Nanobody variants against a PH domain-containing protein from Nostocales

The nanobody covered a largely helical surface of its target, a PH domain-containing protein from Nostocales. Two stretches of helix presented aromatic and aliphatic side chains, interspersed with polar and charged ones. All structures and effects on binding described here were computed, and none was measured.

Target sequence: MVNEQHHFTSPEQQETEVWIDLMRERLKYLPNKLLAAEIEHYLKTIEENLHNQSLIDNCLYNIQILRLKSQQQPWIKLN

Starting nanobody: EVQLVESGGGVVQPGGSLRLSCAASGFTSSYNYMYWYRQAAGIERELIASIFRNGLLLYVDSVKGRFTISRDNSENTMYLQMNSLRAEDTGLYYCAKPKNRLGLLLGDPDDYYYWGQGTLVTVSS

The predicted pose of the binder on its target:
Amino acid sequence: MVNEQHHFTSPEQQETEVWIDLMRERLKYLPNKLLAAEIEHYLKTIEENLHNQSLIDNCLYNIQILRLKSQQQPWIKLN
Amino acid sequence: EVQLVESGGGVVQPGGSLRLSCAASGFTSSYNYMYWYRQAAGIERELIASIFRNGLLLYVDSVKGRFTISRDNSENTMYLQMNSLRAEDTGLYYCAKPKNRLGLLLGDPDDYYYWGQGTLVTVSS
Repeated sequence: MVNEQHHFTSPEQQETEVWIDLMRERLKYLPNKLLAAEIEHYLKTIEENLHNQSLIDNCLYNIQILRLKSQQQPWIKLN
Repeated sequence: EVQLVESGGGVVQPGGSLRLSCAASGFTSSYNYMYWYRQAAGIERELIASIFRNGLLLYVDSVKGRFTISRDNSENTMYLQMNSLRAEDTGLYYCAKPKNRLGLLLGDPDDYYYWGQGTLVTVSS
């Protein structure tokens, strides 16, 4: 069966695909490879569910949590 | 032409409160994320709070429980309620909106965001 959403890939879905590619390139240089794999899991979920904005929003939320774990915020070091 | 304008900064004693506002205009496709950053003297800007399109909220540990981010029904104005302020909260507070609809979160250059001019918060005894 042909997926109608595949035939009607929107500019927003195309932008999402480009963003995923950009994120994957940056993940190659993340030293913490376990964290990179966790983020990649959410990127793959987004890529497989381009039509489901609610799922994408949750994935982005979880990626942000993982990002904060991967970085020490400069303000934390002021004390 | 995209514009972000922060307001509500000021001088306050430790333990005090301030409410910041960020008015956003010029966005044509928008259902996306807005952030609060702050910058103390001599350090890089740091992300402190995020509000996601679906209403999910994220805070860094140092402000969790003291700061509350919210957005009006039009989603054109974002707020940061700051309670129990401390000297280390002193800094220039910026709102930000990613240029990409999804936000480029890992190591993004500053030019991937629209930024306001900042509003100064000074917490001094």

Residues are numbered sequentially along each chain, without an antibody numbering scheme. At the start, CDR1 and CDR2 lay against the target helix bearing Asp57, Leu60, Tyr61 and Gln64, while CDR3 reached across to target Glu12, Trp19, Met23 and Arg26. Each round introduced mutations into the incumbent, the best nanobody up to that point.

1. Arg101Tyr replaced a CDR3 arginine that formed a salt bridge with target Glu15 and hydrogen bonds to Thr16 and the Glu12 backbone. Computed binding stayed about the same. The tyrosine rested against target Thr16 and Trp19, with a backbone hydrogen bond to the latter, which may have offset the lost polar contacts.

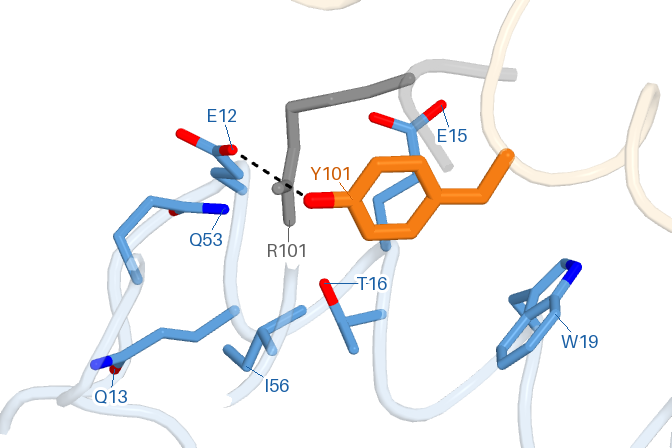
Arg101Tyr, with the old side chain in gray, the new one in orange and target residues, including Glu12, Glu15, Thr16 and Trp19, in blue. The close-ups each come from a single predicted structure, whose polar contacts are dashed; only those that persist from model to model count as bonds in the text.

2. Leu104Tyr/Leu106Tyr changed two CDR3 leucines, the first grazing target Trp19 and the second lying against Met23, Leu27, Ile39 and Arg67. There was little change in computed binding. Tyr104 packed against target Trp19, Leu22 and Met23, but Tyr106 made only glancing contacts, so a gain and a loss may have cancelled.

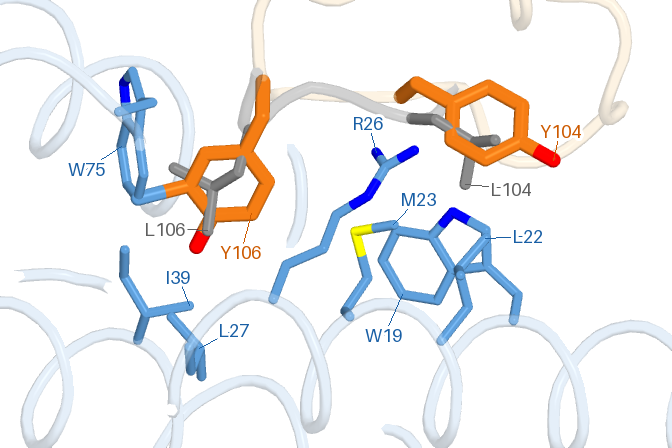
Leu104Tyr/Leu106Tyr beside target Trp19, Leu22, Met23 and Arg26.

3. Gly103Met/Gly107Trp added side chains to CDR3, where Gly103 skimmed target Trp19 and the Gly107 backbone hydrogen-bonded to Arg26. Computed binding held level. The methionine met target Trp19 and the tryptophan met Met23, Arg26 and Trp75. However, the pose shifted and binder Asn100 lost its packing, perhaps spending what the added surface earned.

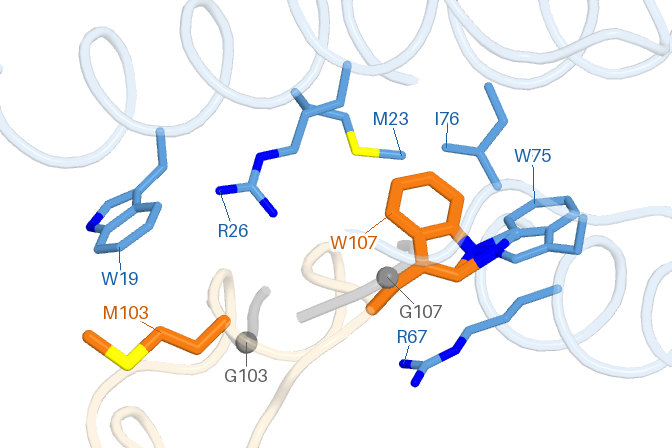
Gly103Met/Gly107Trp with target Trp19, Met23, Arg26 and Trp75.

4. Leu58Ser shortened a CDR2 side chain nestled among target Tyr61, Gln64, Ile65 and Leu68. This left computed binding essentially unchanged. The serine hardly reached those residues, although framework Leu47 gained contact with target Arg67. The leucine was evidently dispensable when the rest of the nanobody was intact.

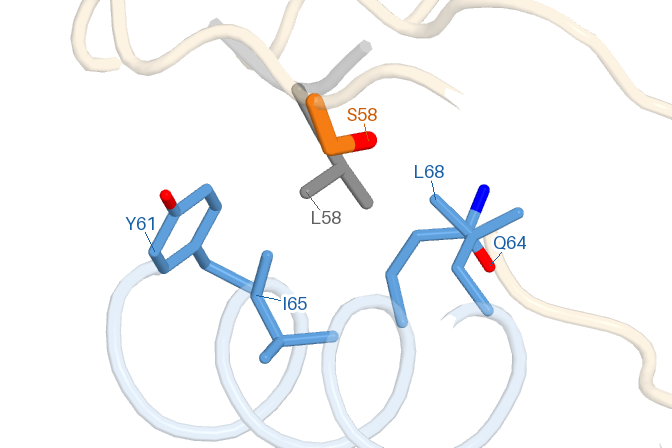
Leu58Ser facing target Tyr61, Gln64, Ile65 and Leu68.

5. Phe52Asn/Leu58Ser combined that serine with removal of a CDR2 ring that lay on target Leu60, Tyr61 and Gln64. Computed binding went down, and the complex could not be modelled with confidence. Since Leu58Ser alone was tolerated, the cost probably came from losing the phenylalanine, or from losing both hydrophobic contacts together.

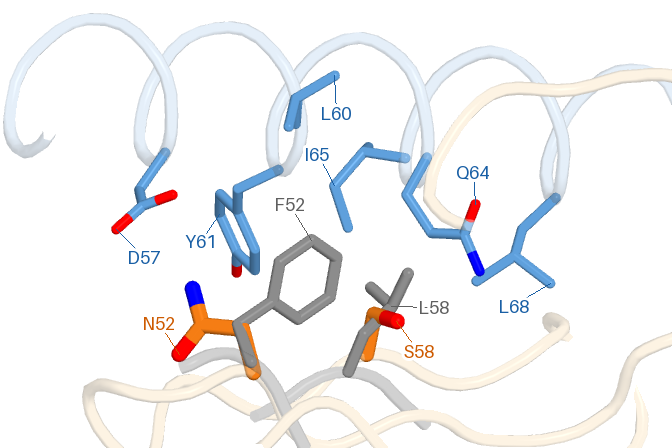
Phe52Asn/Leu58Ser with target Leu60, Tyr61, Gln64 and Leu68.

6. Ser50Ile/Leu57Ile altered a CDR2 serine hydrogen-bonded to target Gln64 and a leucine that brushed Tyr61. Computed binding scarcely moved. Ile50 packed against the same glutamine, and Ile57 had no consistent partner. The serine's hydrogen bond therefore seemed replaceable.

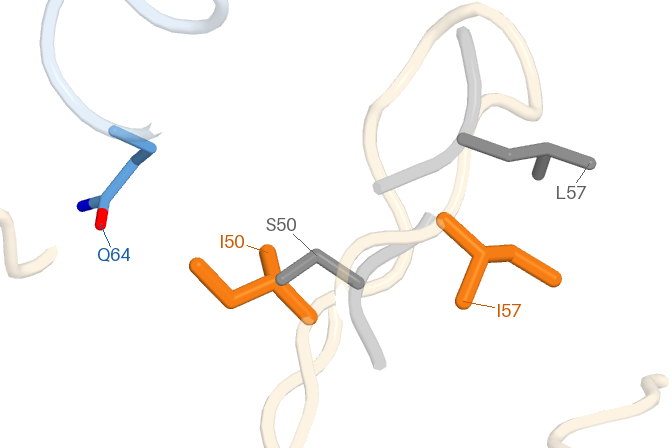
Ser50Ile/Leu57Ile near target Gln64.

7. Phe52Ile/Leu58Asn changed the two CDR2 residues that together covered the target helix from Leu60 to Leu68. Computed binding fell. No reliable pose emerged, so contacts could not explain the result, though a branched side chain and a small amide would plausibly cover that surface less well.

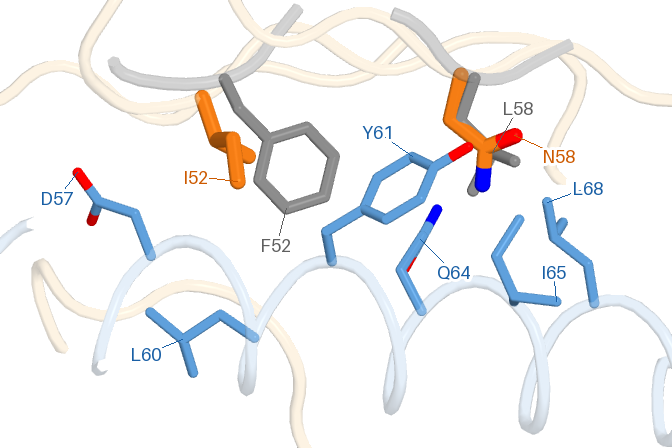
Phe52Ile/Leu58Asn with target Leu60, Tyr61, Ile65 and Leu68.

8. Asp108Leu removed a CDR3 charge in marginal contact with target Arg26. Computed binding was much as before. In a shifted pose, the leucine just reached target Ile76 and Leu78, and binder Pro109 settled on Leu78, while binder Tyr33 lost its packing against target Leu60. This looked like an even exchange.

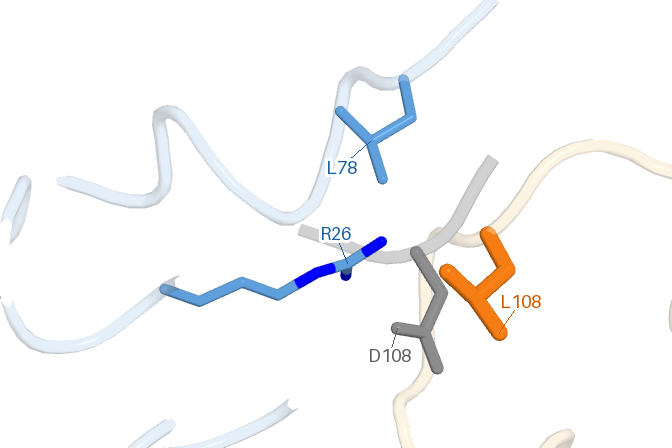
Asp108Leu with target Arg26 and Leu78.

9. Leu58Asp put a carboxylate where the leucine had met target Tyr61, Gln64, Ile65 and Leu68. Computed binding dropped, and no trustworthy pose was found. Serine had been tolerated here, so the likely penalty was placing a charge against a mostly nonpolar patch, beyond any loss of packing.

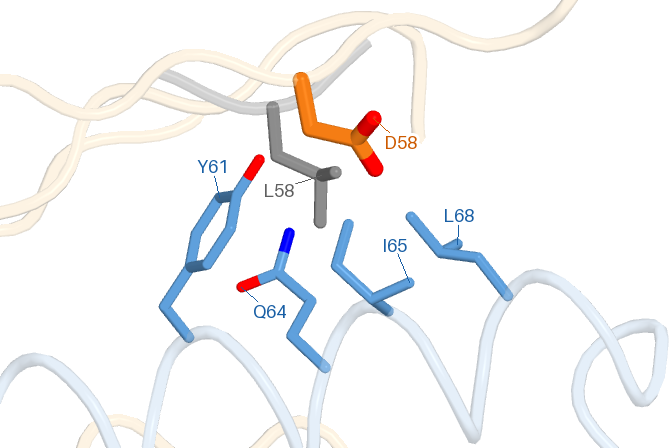
Leu58Asp facing target Tyr61, Gln64, Ile65 and Leu68.

10. Asn54Arg lengthened a CDR2 residue that lightly touched target Asp57 and Asn58. It made no real difference to computed binding. The arginine only grazed target Ser54 and formed no salt bridge with Asp57, so its charge apparently went unused.

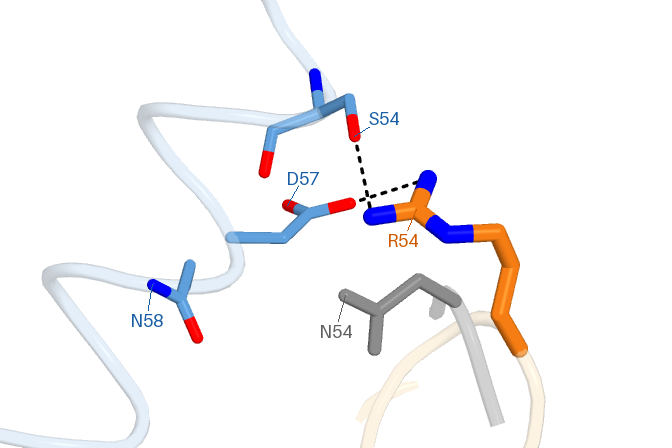
Asn54Arg near target Ser54, Asp57 and Asn58.

11. Leu57Ala/Leu106Trp trimmed the leucine beside target Tyr61 and enlarged the one against Met23, Leu27, Ile39 and Arg67. Computed binding remained steady, leaving the starting design as the incumbent. The alanine still brushed Tyr61, and the tryptophan kept contact with target Met23, Ile39 and Arg67, seemingly doing much the same job as leucine.

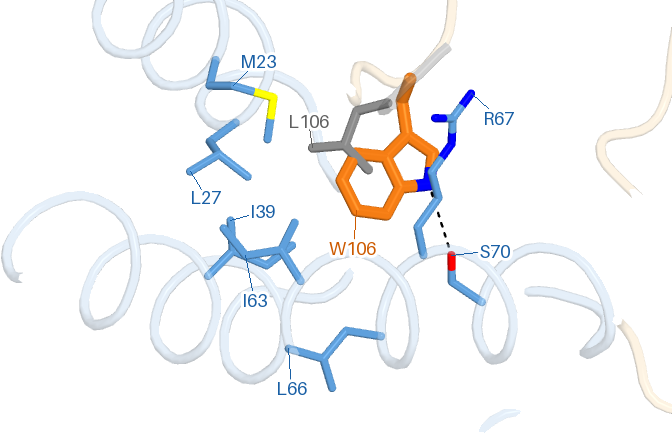
Leu106Trp among target Met23, Leu27, Ile39 and Arg67.

12. Arg53Ser/Leu57Met replaced a CDR2 arginine salt-bridged to target Asp57 and the leucine at the edge of Tyr61. Computed binding went up, and this variant became the incumbent. Ser53 hydrogen-bonded through its backbone to target Asp57, while Met57 remained peripheral. The pose shifted, bringing CDR1 Ser30 and Tyr31 onto target Glu12, where binder Arg101 gave up its packing. A smaller residue at 53 may have allowed this reseating, but neither mutation was tested alone.

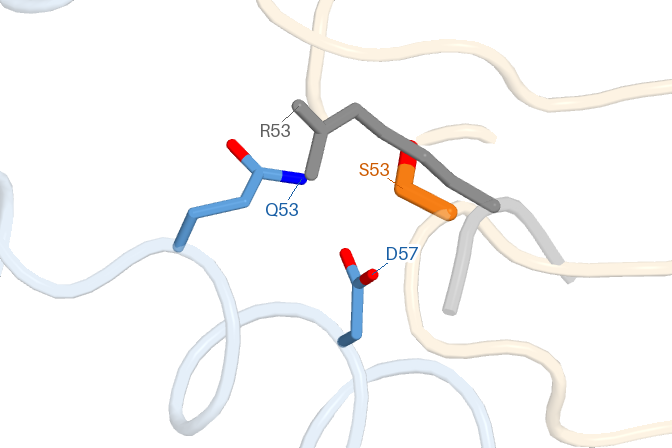
Arg53Ser beside target Gln53 and Asp57.

13. Tyr31Asn/Gly103Leu changed the new incumbent's ring on target Glu12 and a glycine that now had no stable contact. Computed binding went down sharply. Leu103 packed against target Trp19, but Asn31 hardly reached Glu12, and binder Ser30 and Ser53 lost their backbone hydrogen bonds to the target. A loosened CDR1 was one plausible cause, though this pair could not establish it.

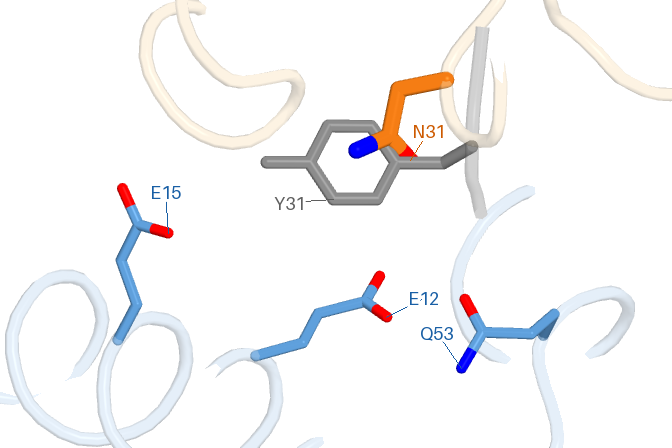
Tyr31Asn with target Glu12, Glu15 and Gln53.

14. Gly103Leu/Asp108Trp altered the same free glycine and an aspartate that now formed a salt bridge with target Arg26. Computed binding declined. Both new side chains lay on target Trp19, with the tryptophan also covering Leu22 and Arg26. This packing apparently failed to repay the loss of the salt bridge and of binder Ser53's backbone hydrogen bond, and either mutation could have been responsible.

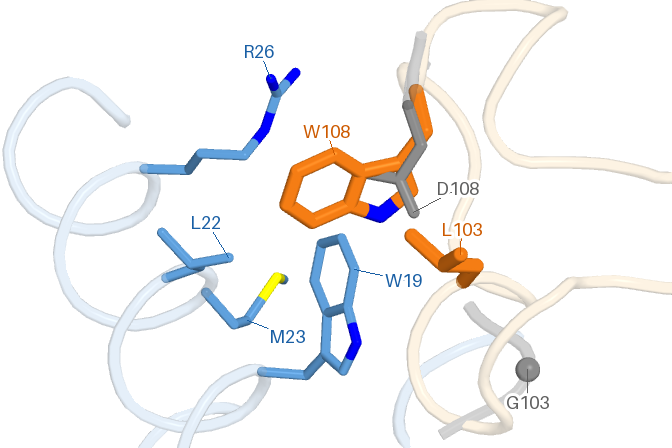
Gly103Leu/Asp108Trp with target Trp19, Leu22, Met23 and Arg26.

15. Phe52Val replaced the ring that, in this pose, spanned target Asp57, Leu60 and Tyr61. The result was a fall in computed binding. Valine retained only the Asp57 contact, and binder Leu102 also came away from target Leu60. The shorter side chain probably left a gap where CDR2 and CDR3 met on the helix.

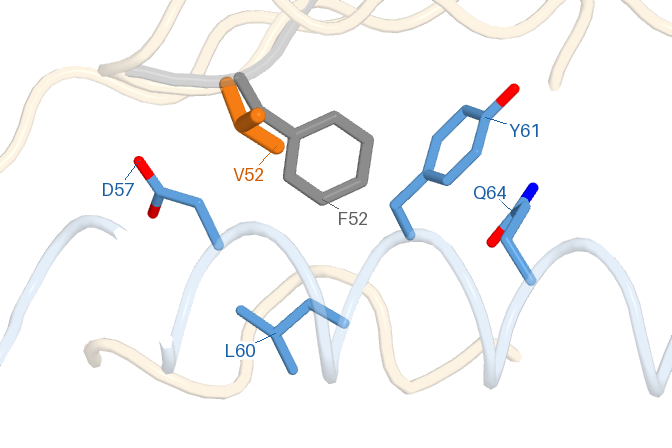
Phe52Val facing target Asp57, Leu60 and Tyr61.

16. Tyr33Arg exchanged a CDR1 tyrosine that hydrogen-bonded to target Gln53 and Asp57 and lay against Asp57 and Leu60. Computed binding was about level with the incumbent's. The arginine formed a salt bridge with Asp57, which may have compensated for the missing ring and for reduced CDR1 contact with target Glu12.

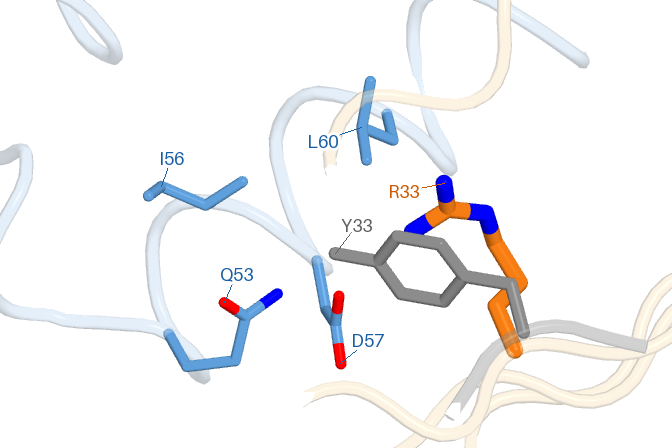
Tyr33Arg with target Gln53, Asp57 and Leu60.

17. Phe52Tyr added a hydroxyl to the ring lying across target Asp57, Leu60 and Tyr61. Computed binding rose, and the mutation joined the incumbent. The tyrosine kept the same partners, and binder Asn54 gained a hydrogen bond to target Ser54, although binder Leu106 lost contact with target Arg67 and binder Asp108 lost its salt bridge. CDR2 may have seated better, but the contacts showed no direct role for the hydroxyl.

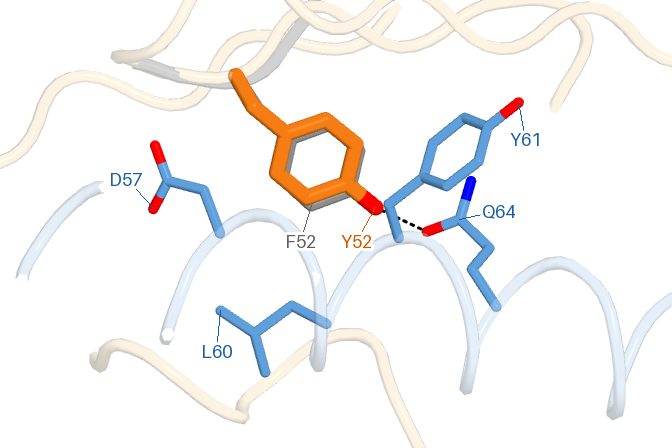
Phe52Tyr facing target Asp57, Leu60 and Tyr61.

18. Tyr31Asn, this time alone, removed the CDR1 ring resting on target Glu12. Computed binding went down steeply. The asparagine found no lasting contact, binder Ser30 lost its hydrogen bonds to Glu12, and binder Leu102 left target Ile20. The tyrosine probably held this end of CDR1 in place, and its loss could account for much of the drop in round 13.

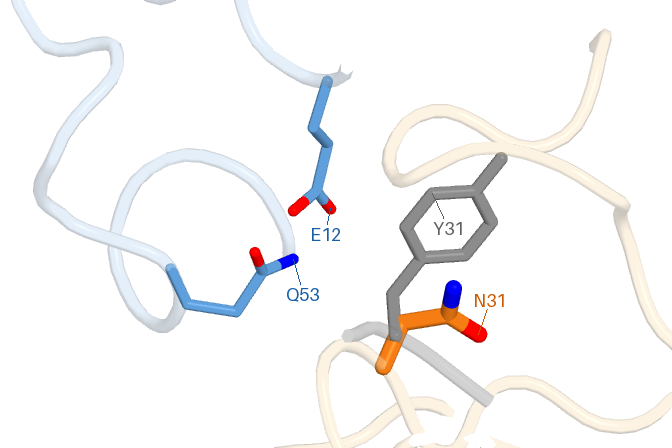
Tyr31Asn near target Glu12 and Gln53.

The best design was the incumbent from round 17, carrying Phe52Tyr/Arg53Ser/Leu57Met. Its computed binding was far above that of the start, and its interface was predicted with moderate confidence.

Final nanobody: EVQLVESGGGVVQPGGSLRLSCAASGFTSSYNYMYWYRQAAGIERELIASIYSNGLMLYVDSVKGRFTISRDNSENTMYLQMNSLRAEDTGLYYCAKPKNRLGLLLGDPDDYYYWGQGTLVTVSS

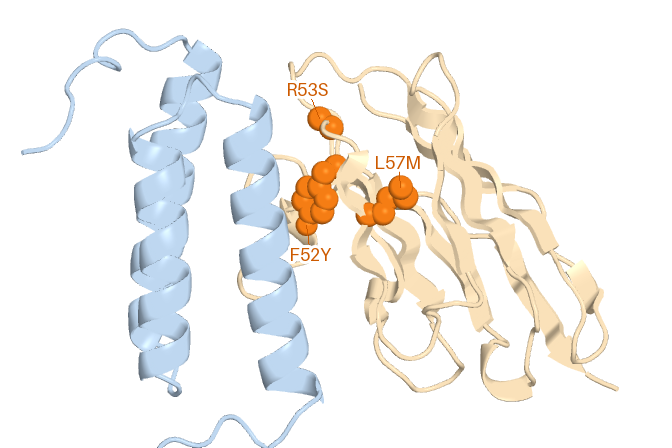
The final complex, with the target in pale blue, the nanobody in pale orange and the Phe52Tyr/Arg53Ser/Leu57Met side chains as orange spheres.

Overall, the predictions favored aromatic rings at two binder positions: tyrosine at 31 against target Glu12, and tyrosine, ahead of phenylalanine, at 52 across target Asp57, Leu60 and Tyr61. They also favored serine at 53 paired with methionine at 57, even at the price of a salt bridge. Around these, binder Ser30, Tyr33 and Asn54 supplied hydrogen bonds, binder Leu58 covered the patch around target Ile65, and CDR3 leucines 102, 105 and 106 lay over target Trp19, Met23 and Leu60.

The changes to avoid were asparagine at 31, a smaller nonaromatic residue at 52 and a negative charge at 58. Both variants with leucine at 103 also fared worse, though that mutation was never isolated. Extra bulk in CDR3 often made new contacts but never raised computed binding, so the predictions favored a close fit of CDR1 and CDR2 over added hydrophobic surface on CDR3.